Our target was the protein component of ribonuclease P from Bacillota, part of the enzyme that trims the 5′ leader from precursor tRNA. The site lay along two helices and their adjoining loops, toward the C-terminal end of the chain, where small nonpolar residues sat among polar and charged ones.

The target sequence was: MLAKRYRLTKRGSFAYVYKKGETARGKHFTLVFVRGKDAPRIGVSVGNKVGHAVVRNKLKRRIRAVIGSKIRAIKPCQAIVAAKKDAAGLTFAEVESEICSLIAKSNLAIDEKKD

The binder was a nanobody, and it started as: QVQLQESGGGLVQPGGSLRLSCIASGRISSNYELGWFRQVPGKERTFVSGIDWGLGTEYYVNSVKGRFTISRDRAKNTVYLQMNSLKPEDTAVYYCAAIEITKLLFYWGQGTQVTVSS

Structure prediction before any mutation:
């Protein structure tokens, strides 16, 4: 579950992130993000190509659950997790692994271990 | 828990090749990604290439795709980066990283310098 205070919900904020953000592309997800100073705010985009409403809502819930479980390890940012059409076929563990991999490769993970 | 030791850096002319190696000590499970980041002075480390330790899926930043090849030898707990067609903009300190992906925990090597210059 991703608490509302960590959600990117304003239409203008989505447009801003897509316009100005850096992009990390995975096989089934794309992470678009802008580094910031405030607590992370993460939006989820699952388009109609992914499936009908039940499928899309299930995938959105899985993505938000992954983000919520990791939110304390994510650096300040505004970000969007965008699902590609094949993402609905993934298991929860596969969704978790790819999203975490994108966060790590984007240098958005708070790294407490050094050297 | 995980310690990493890099080797293979050096000075090379543009168009040349280098092979980086990174030996991991400690437990590397299928939930790890191993790979390489690089850092130019005054900038943050940026991702170069990684490999899913279990599945072997390879990842590359666009600027190195087609020139760099990552591979692993699970028996030796070793990841390699074959760097071909090197360019001056590839000059950086290259760091091996081991990442417990679902925990977002990073382990880093000490870095190896790669310099591409005439």

Residue numbers ran sequentially along each chain, with no antibody numbering scheme. Every structure and every change in binding came from computation, and none from experiment.

At the outset, the binder's CDR3 loop lay across the target helix that carried C100 and A104, with support from CDR1 and the framework. Each design made one substitution in the working design, meaning the best so far, and was compared with it.

The first design carried E33N, in CDR1. The binder's E33 had formed a hydrogen bond to target S101 and a salt bridge with target K105. Predicted affinity decreased sharply, and the nanobody could no longer be placed reliably on the target. Asparagine is shorter and uncharged, so it probably could not supply the polar contacts that helped anchor this pose.

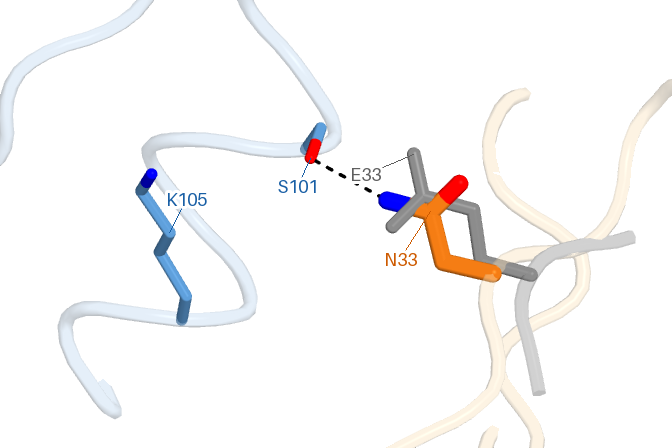
E33N beside target S101 and K105, with the old side chain in gray, the new one in orange and target residues in blue. In every panel, a dashed line is a polar contact in that particular model; the text goes by what most predictions agree on, which may be fewer bonds.

Next came I101L, in CDR3, where the isoleucine had rested against target S97, C100 and S101. This design ranked worse, and its binding geometry was uncertain. Leucine has the same size but branches farther from the backbone, which suggested that shape mattered against this stretch of helix.

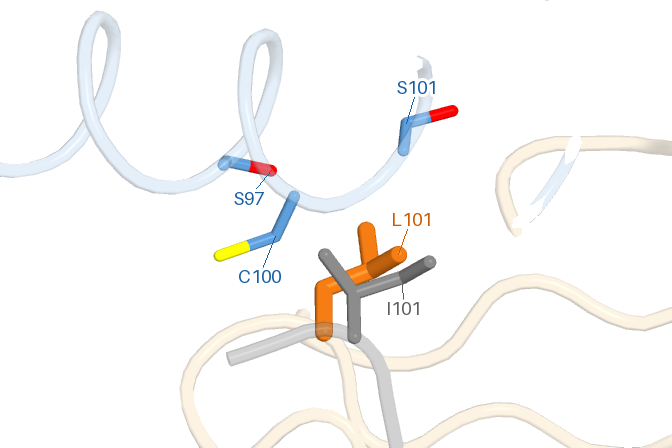
I101L, with target S97, C100 and S101.

Farther along CDR3, F106R replaced a phenylalanine that had packed against target A104, A109 and D111. The result was a large predicted gain, and this became the working design. The arginine still lay against target A104, and it added hydrogen bonds to that residue's backbone and to target N107. A long side chain with a polar tip plausibly suited the place where helix gave way to loop. That apparently outweighed a nearby like charge, target K75, and the loss of the hydrogen bond from binder W108 to target D111.

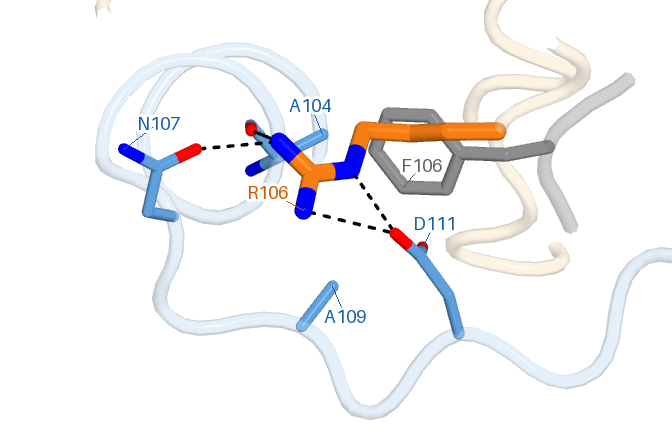
F106R, with target A104, N107, A109 and D111.

With R106 in place, E33F put an aromatic ring where the glutamate had bonded to target S101 and K105. It ranked far worse, and no dependable pose emerged. Phenylalanine can make neither of those polar interactions, and in this background nothing seemed to compensate.

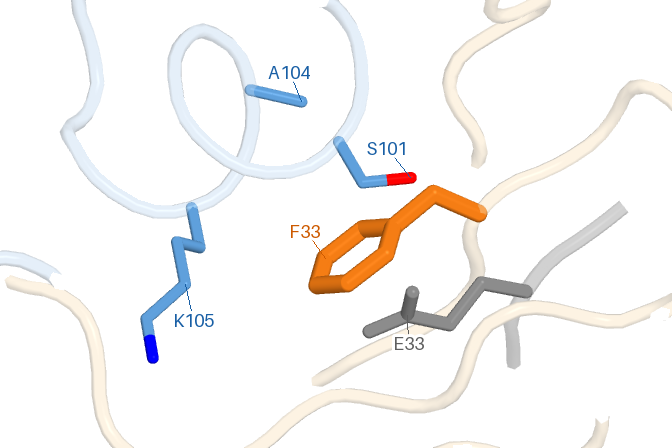
E33F, with target S101, A104 and K105.

E100L changed a CDR3 glutamate that had no consistent contact with the target. The substitution was predicted to be strongly deleterious. Leucine made no lasting contact either, but binder T102 lost its packing against target E96. The effect may therefore have been indirect, through the shape of the loop.

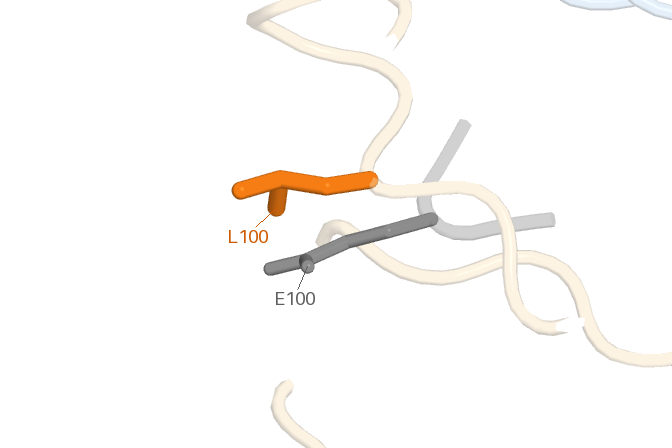
E100L, with no target residue near enough to be drawn.

K103R, also in CDR3, exchanged one positive side chain for another where the lysine had no regular partner on the target. Predicted affinity increased, and R103 joined R106 in the working design. The arginine found no regular partner either, so the contacts did not explain the gain.

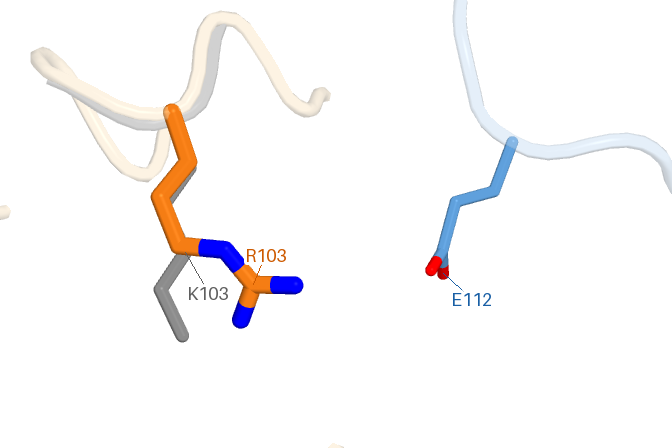
K103R, with target E112.

Next door, T102S removed a methyl group from a threonine that had packed against target E96 and made a backbone hydrogen bond to target K70. This design underperformed by a wide margin in silico. Serine kept the hydrogen bond but lost the packing, and binder I101 came away from target S101. The methyl group probably helped seat this part of CDR3.

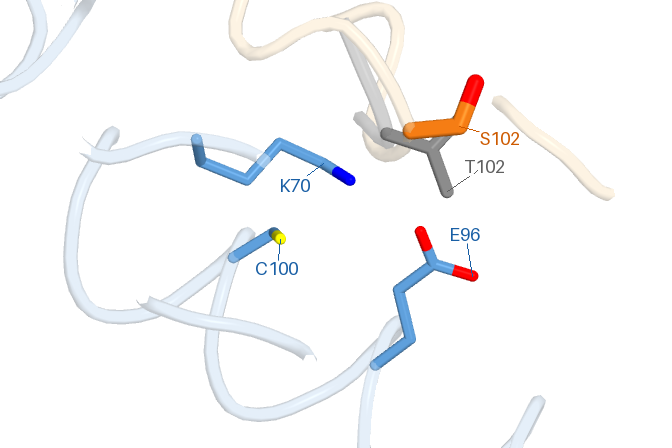
T102S, with target K70, E96 and C100.

L104V shortened a CDR3 leucine that had nestled among target K70, A73, C100, I103 and A109. It was predicted to be roughly neutral, and the working design kept leucine. Valine held most of those contacts, trading target A109 for A104, while binder R106 exchanged its hydrogen bond to target N107 for bonds to the backbone of target S106 and A109. This largely nonpolar patch seemed able to accommodate either aliphatic side chain.

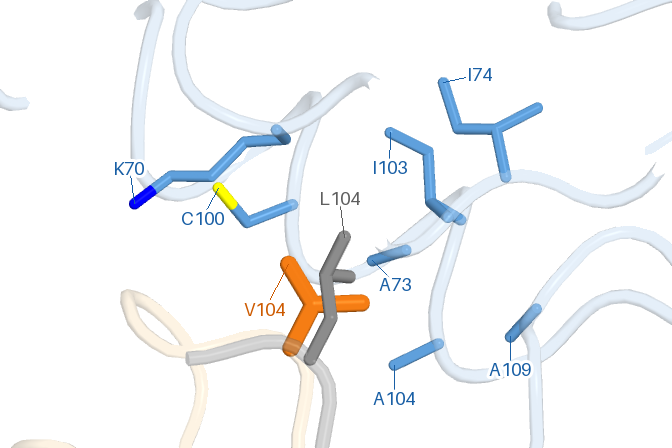
L104V, with target K70, A73, I74, C100, I103, A104 and A109.

Back in CDR1, E33D kept the negative charge but shortened the side chain that had reached target S101 and K105. A large predicted loss followed, with no well-defined placement of the binder. Charge alone was apparently insufficient, and those polar contacts probably needed the length of glutamate too.

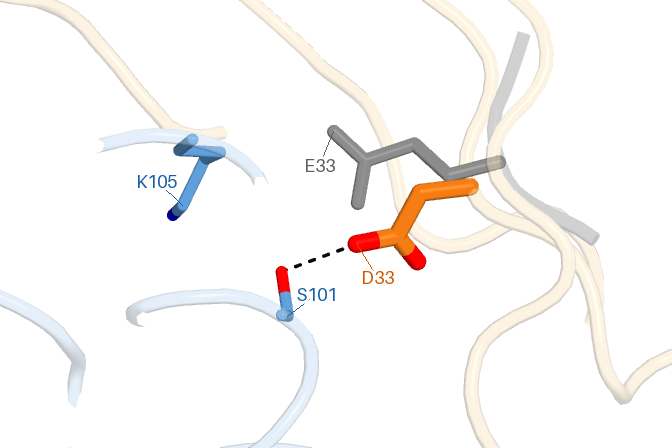
E33D, with target S101 and K105.

In CDR2, Y59A removed the ring of a tyrosine that had only grazed target K105. Predicted affinity decreased steeply, and the modelled complex became unreliable. So faint a contact did not account for this, although the ring may have supported the nanobody's own binding surface.

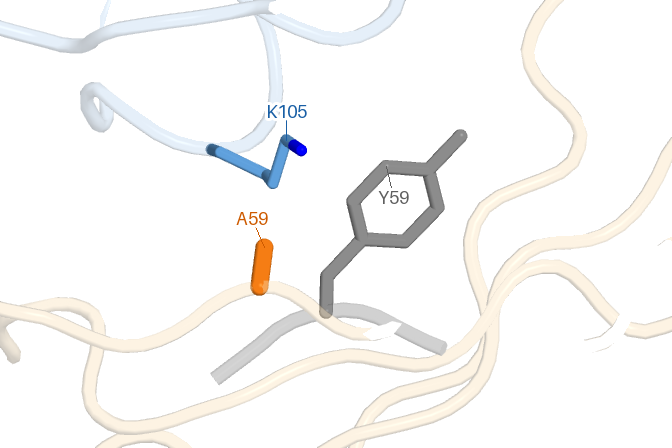
Y59A, with target K105.

E33Y then put tyrosine in place of the glutamate that paired with target S101 and K105. The design ranked far worse and gave no trustworthy pose. Tyrosine offers a hydroxyl, but on a bulky, uncharged ring that presumably could not reproduce the glutamate's interactions.

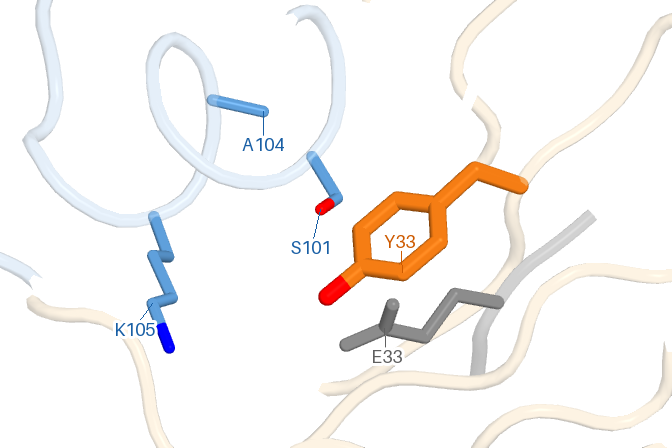
E33Y, with target S101, A104 and K105.

T102N brought an amide to the CDR3 position where threonine had leaned on target E96 and made its backbone hydrogen bond to target K70. This was predicted to be highly deleterious. As with serine, the hydrogen bond survived and the packing did not. Binder I101 also lost target C100, and binder L104 traded target K70 for A104. Both replacements pointed to a role for threonine's compact, branched shape in positioning the loop.

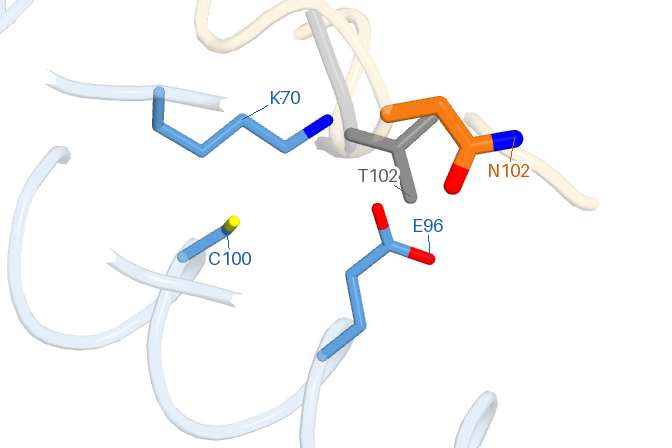
T102N, with target K70, E96 and C100.

The next design made E33F in the background carrying both R103 and R106, where the glutamate still bonded to target S101 and K105. It outperformed the working design in silico and took its place. The pose shifted, and the ring settled against target C100 and S101. In the binder's framework, E44 exchanged a salt bridge with target R35 for one with target K75 and hydrogen-bonded to target N107. Binder F47 gained packing on target A104, while binder R45 lost its backbone hydrogen bond to target N107.

Recall that this same substitution had ranked far worse earlier, when the only difference was lysine at binder position 103. The new pose probably let nonpolar packing and framework contacts make up for the glutamate, but the contacts did not reveal how R103 might have enabled that.

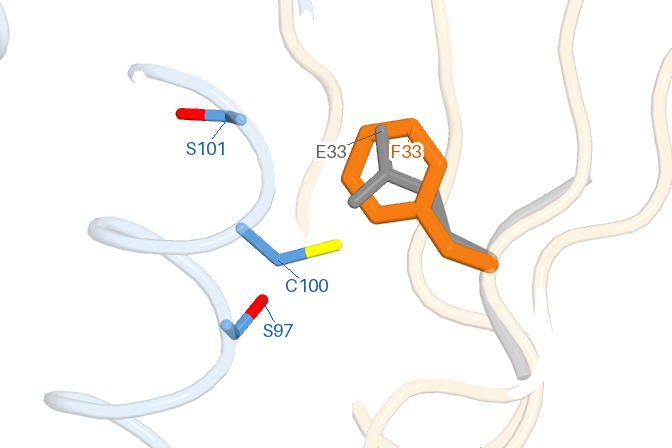
E33F, with the old binder laid onto the new pose and target S97, C100 and S101 drawn.

From there, L55F enlarged a CDR2 leucine that had lain against target A93 and E94. Predicted affinity decreased. The ring kept both contacts and reached target S97, but binder F33 moved from target C100 to A104, and binder E44 lost its bonds to target K75 and N107. Although binder F37 and R45 picked up contacts with target N107, the extra bulk seemed to nudge the interface into a less favorable arrangement.

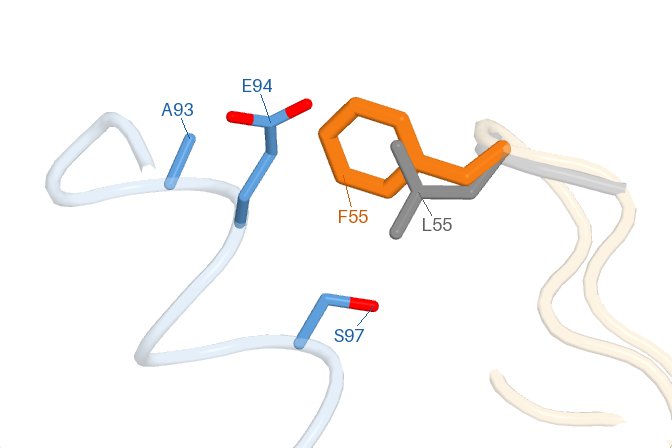
L55F, with the old binder laid onto the new pose and target A93, E94 and S97 drawn.

I99K placed a positive charge in CDR3, where isoleucine had just brushed target C100. It underperformed badly in silico, leaving the binder's position unresolved. One possible reason was the cost of putting a charge beside a nonpolar part of the interface.

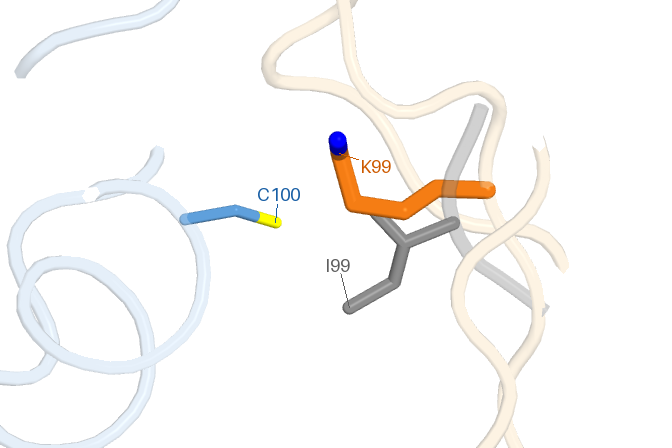
I99K, with the variant laid onto the earlier design's pose and target C100 drawn.

Y59G removed a CDR2 side chain that, in the shifted pose, had stretched across target S97, E98 and S101, hydrogen-bonding to S97 and to the backbone of E98. The predicted loss was large, and no convincing pose remained. Glycine could replace none of those side-chain contacts. Since alanine had also fared poorly when the tyrosine hardly met the target, a structural role within the binder may have contributed too.

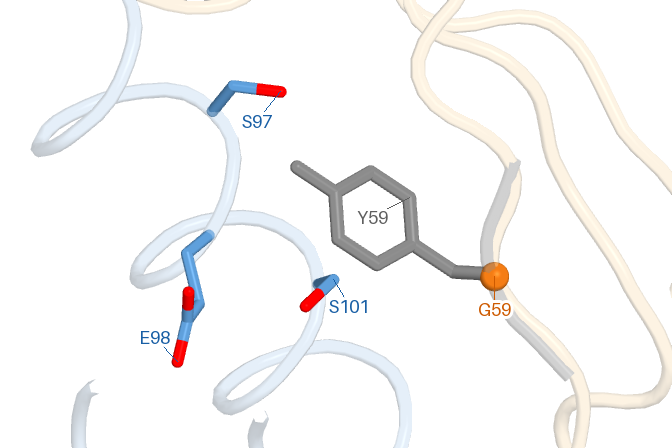
Y59G, with the variant laid onto the earlier design's pose and target S97, E98 and S101 drawn.

The best design overall thus carried E33F, K103R and F106R. It ranked far better than the starting nanobody, and its interface was predicted with confidence.

Its sequence was: QVQLQESGGGLVQPGGSLRLSCIASGRISSNYFLGWFRQVPGKERTFVSGIDWGLGTEYYVNSVKGRFTISRDRAKNTVYLQMNSLKPEDTAVYYCAAIEITRLLRYWGQGTQVTVSS

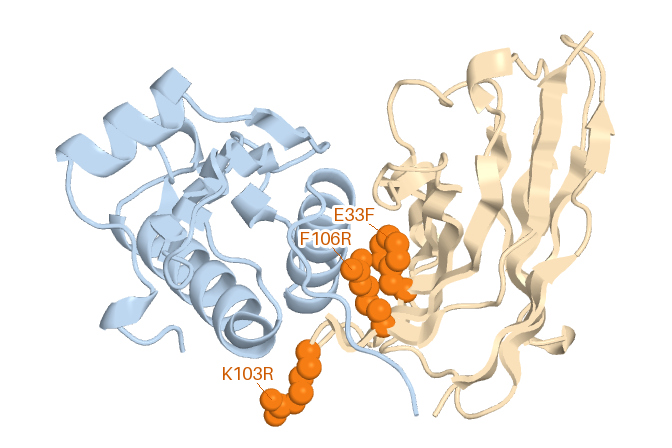
The whole final complex, with the target in pale blue, the binder in pale orange and the side chains that differ from the start as orange spheres.

So what did this target want from a binder? At the target's C-terminal loop, the predictions favored arginine at binder position 106, which ended up packing on target A109, bonding to its backbone and forming a salt bridge with target D111. Across the helices, they favored the branched side chains of binder I101 and T102, both finally making backbone hydrogen bonds to target K70, and an aliphatic residue at binder position 104 against target A73 and I103. In CDR2 they preferred tyrosine at 59 and leucine at 55, with binder D52 also bonding to target S97. Framework E44 and F47 completed the interface.

Binder position 33 depended on context. The predictions favored glutamate in the original pose, and phenylalanine against target C100 and S101 only with binder R103 present and the pose shifted. They argued against asparagine, aspartate or tyrosine there in the backgrounds tried. Elsewhere on the binder, they argued against stripping the ring from 59, adding one at 55, putting lysine at 99 or leucine at 100, and even conservative substitutions at 101 and 102.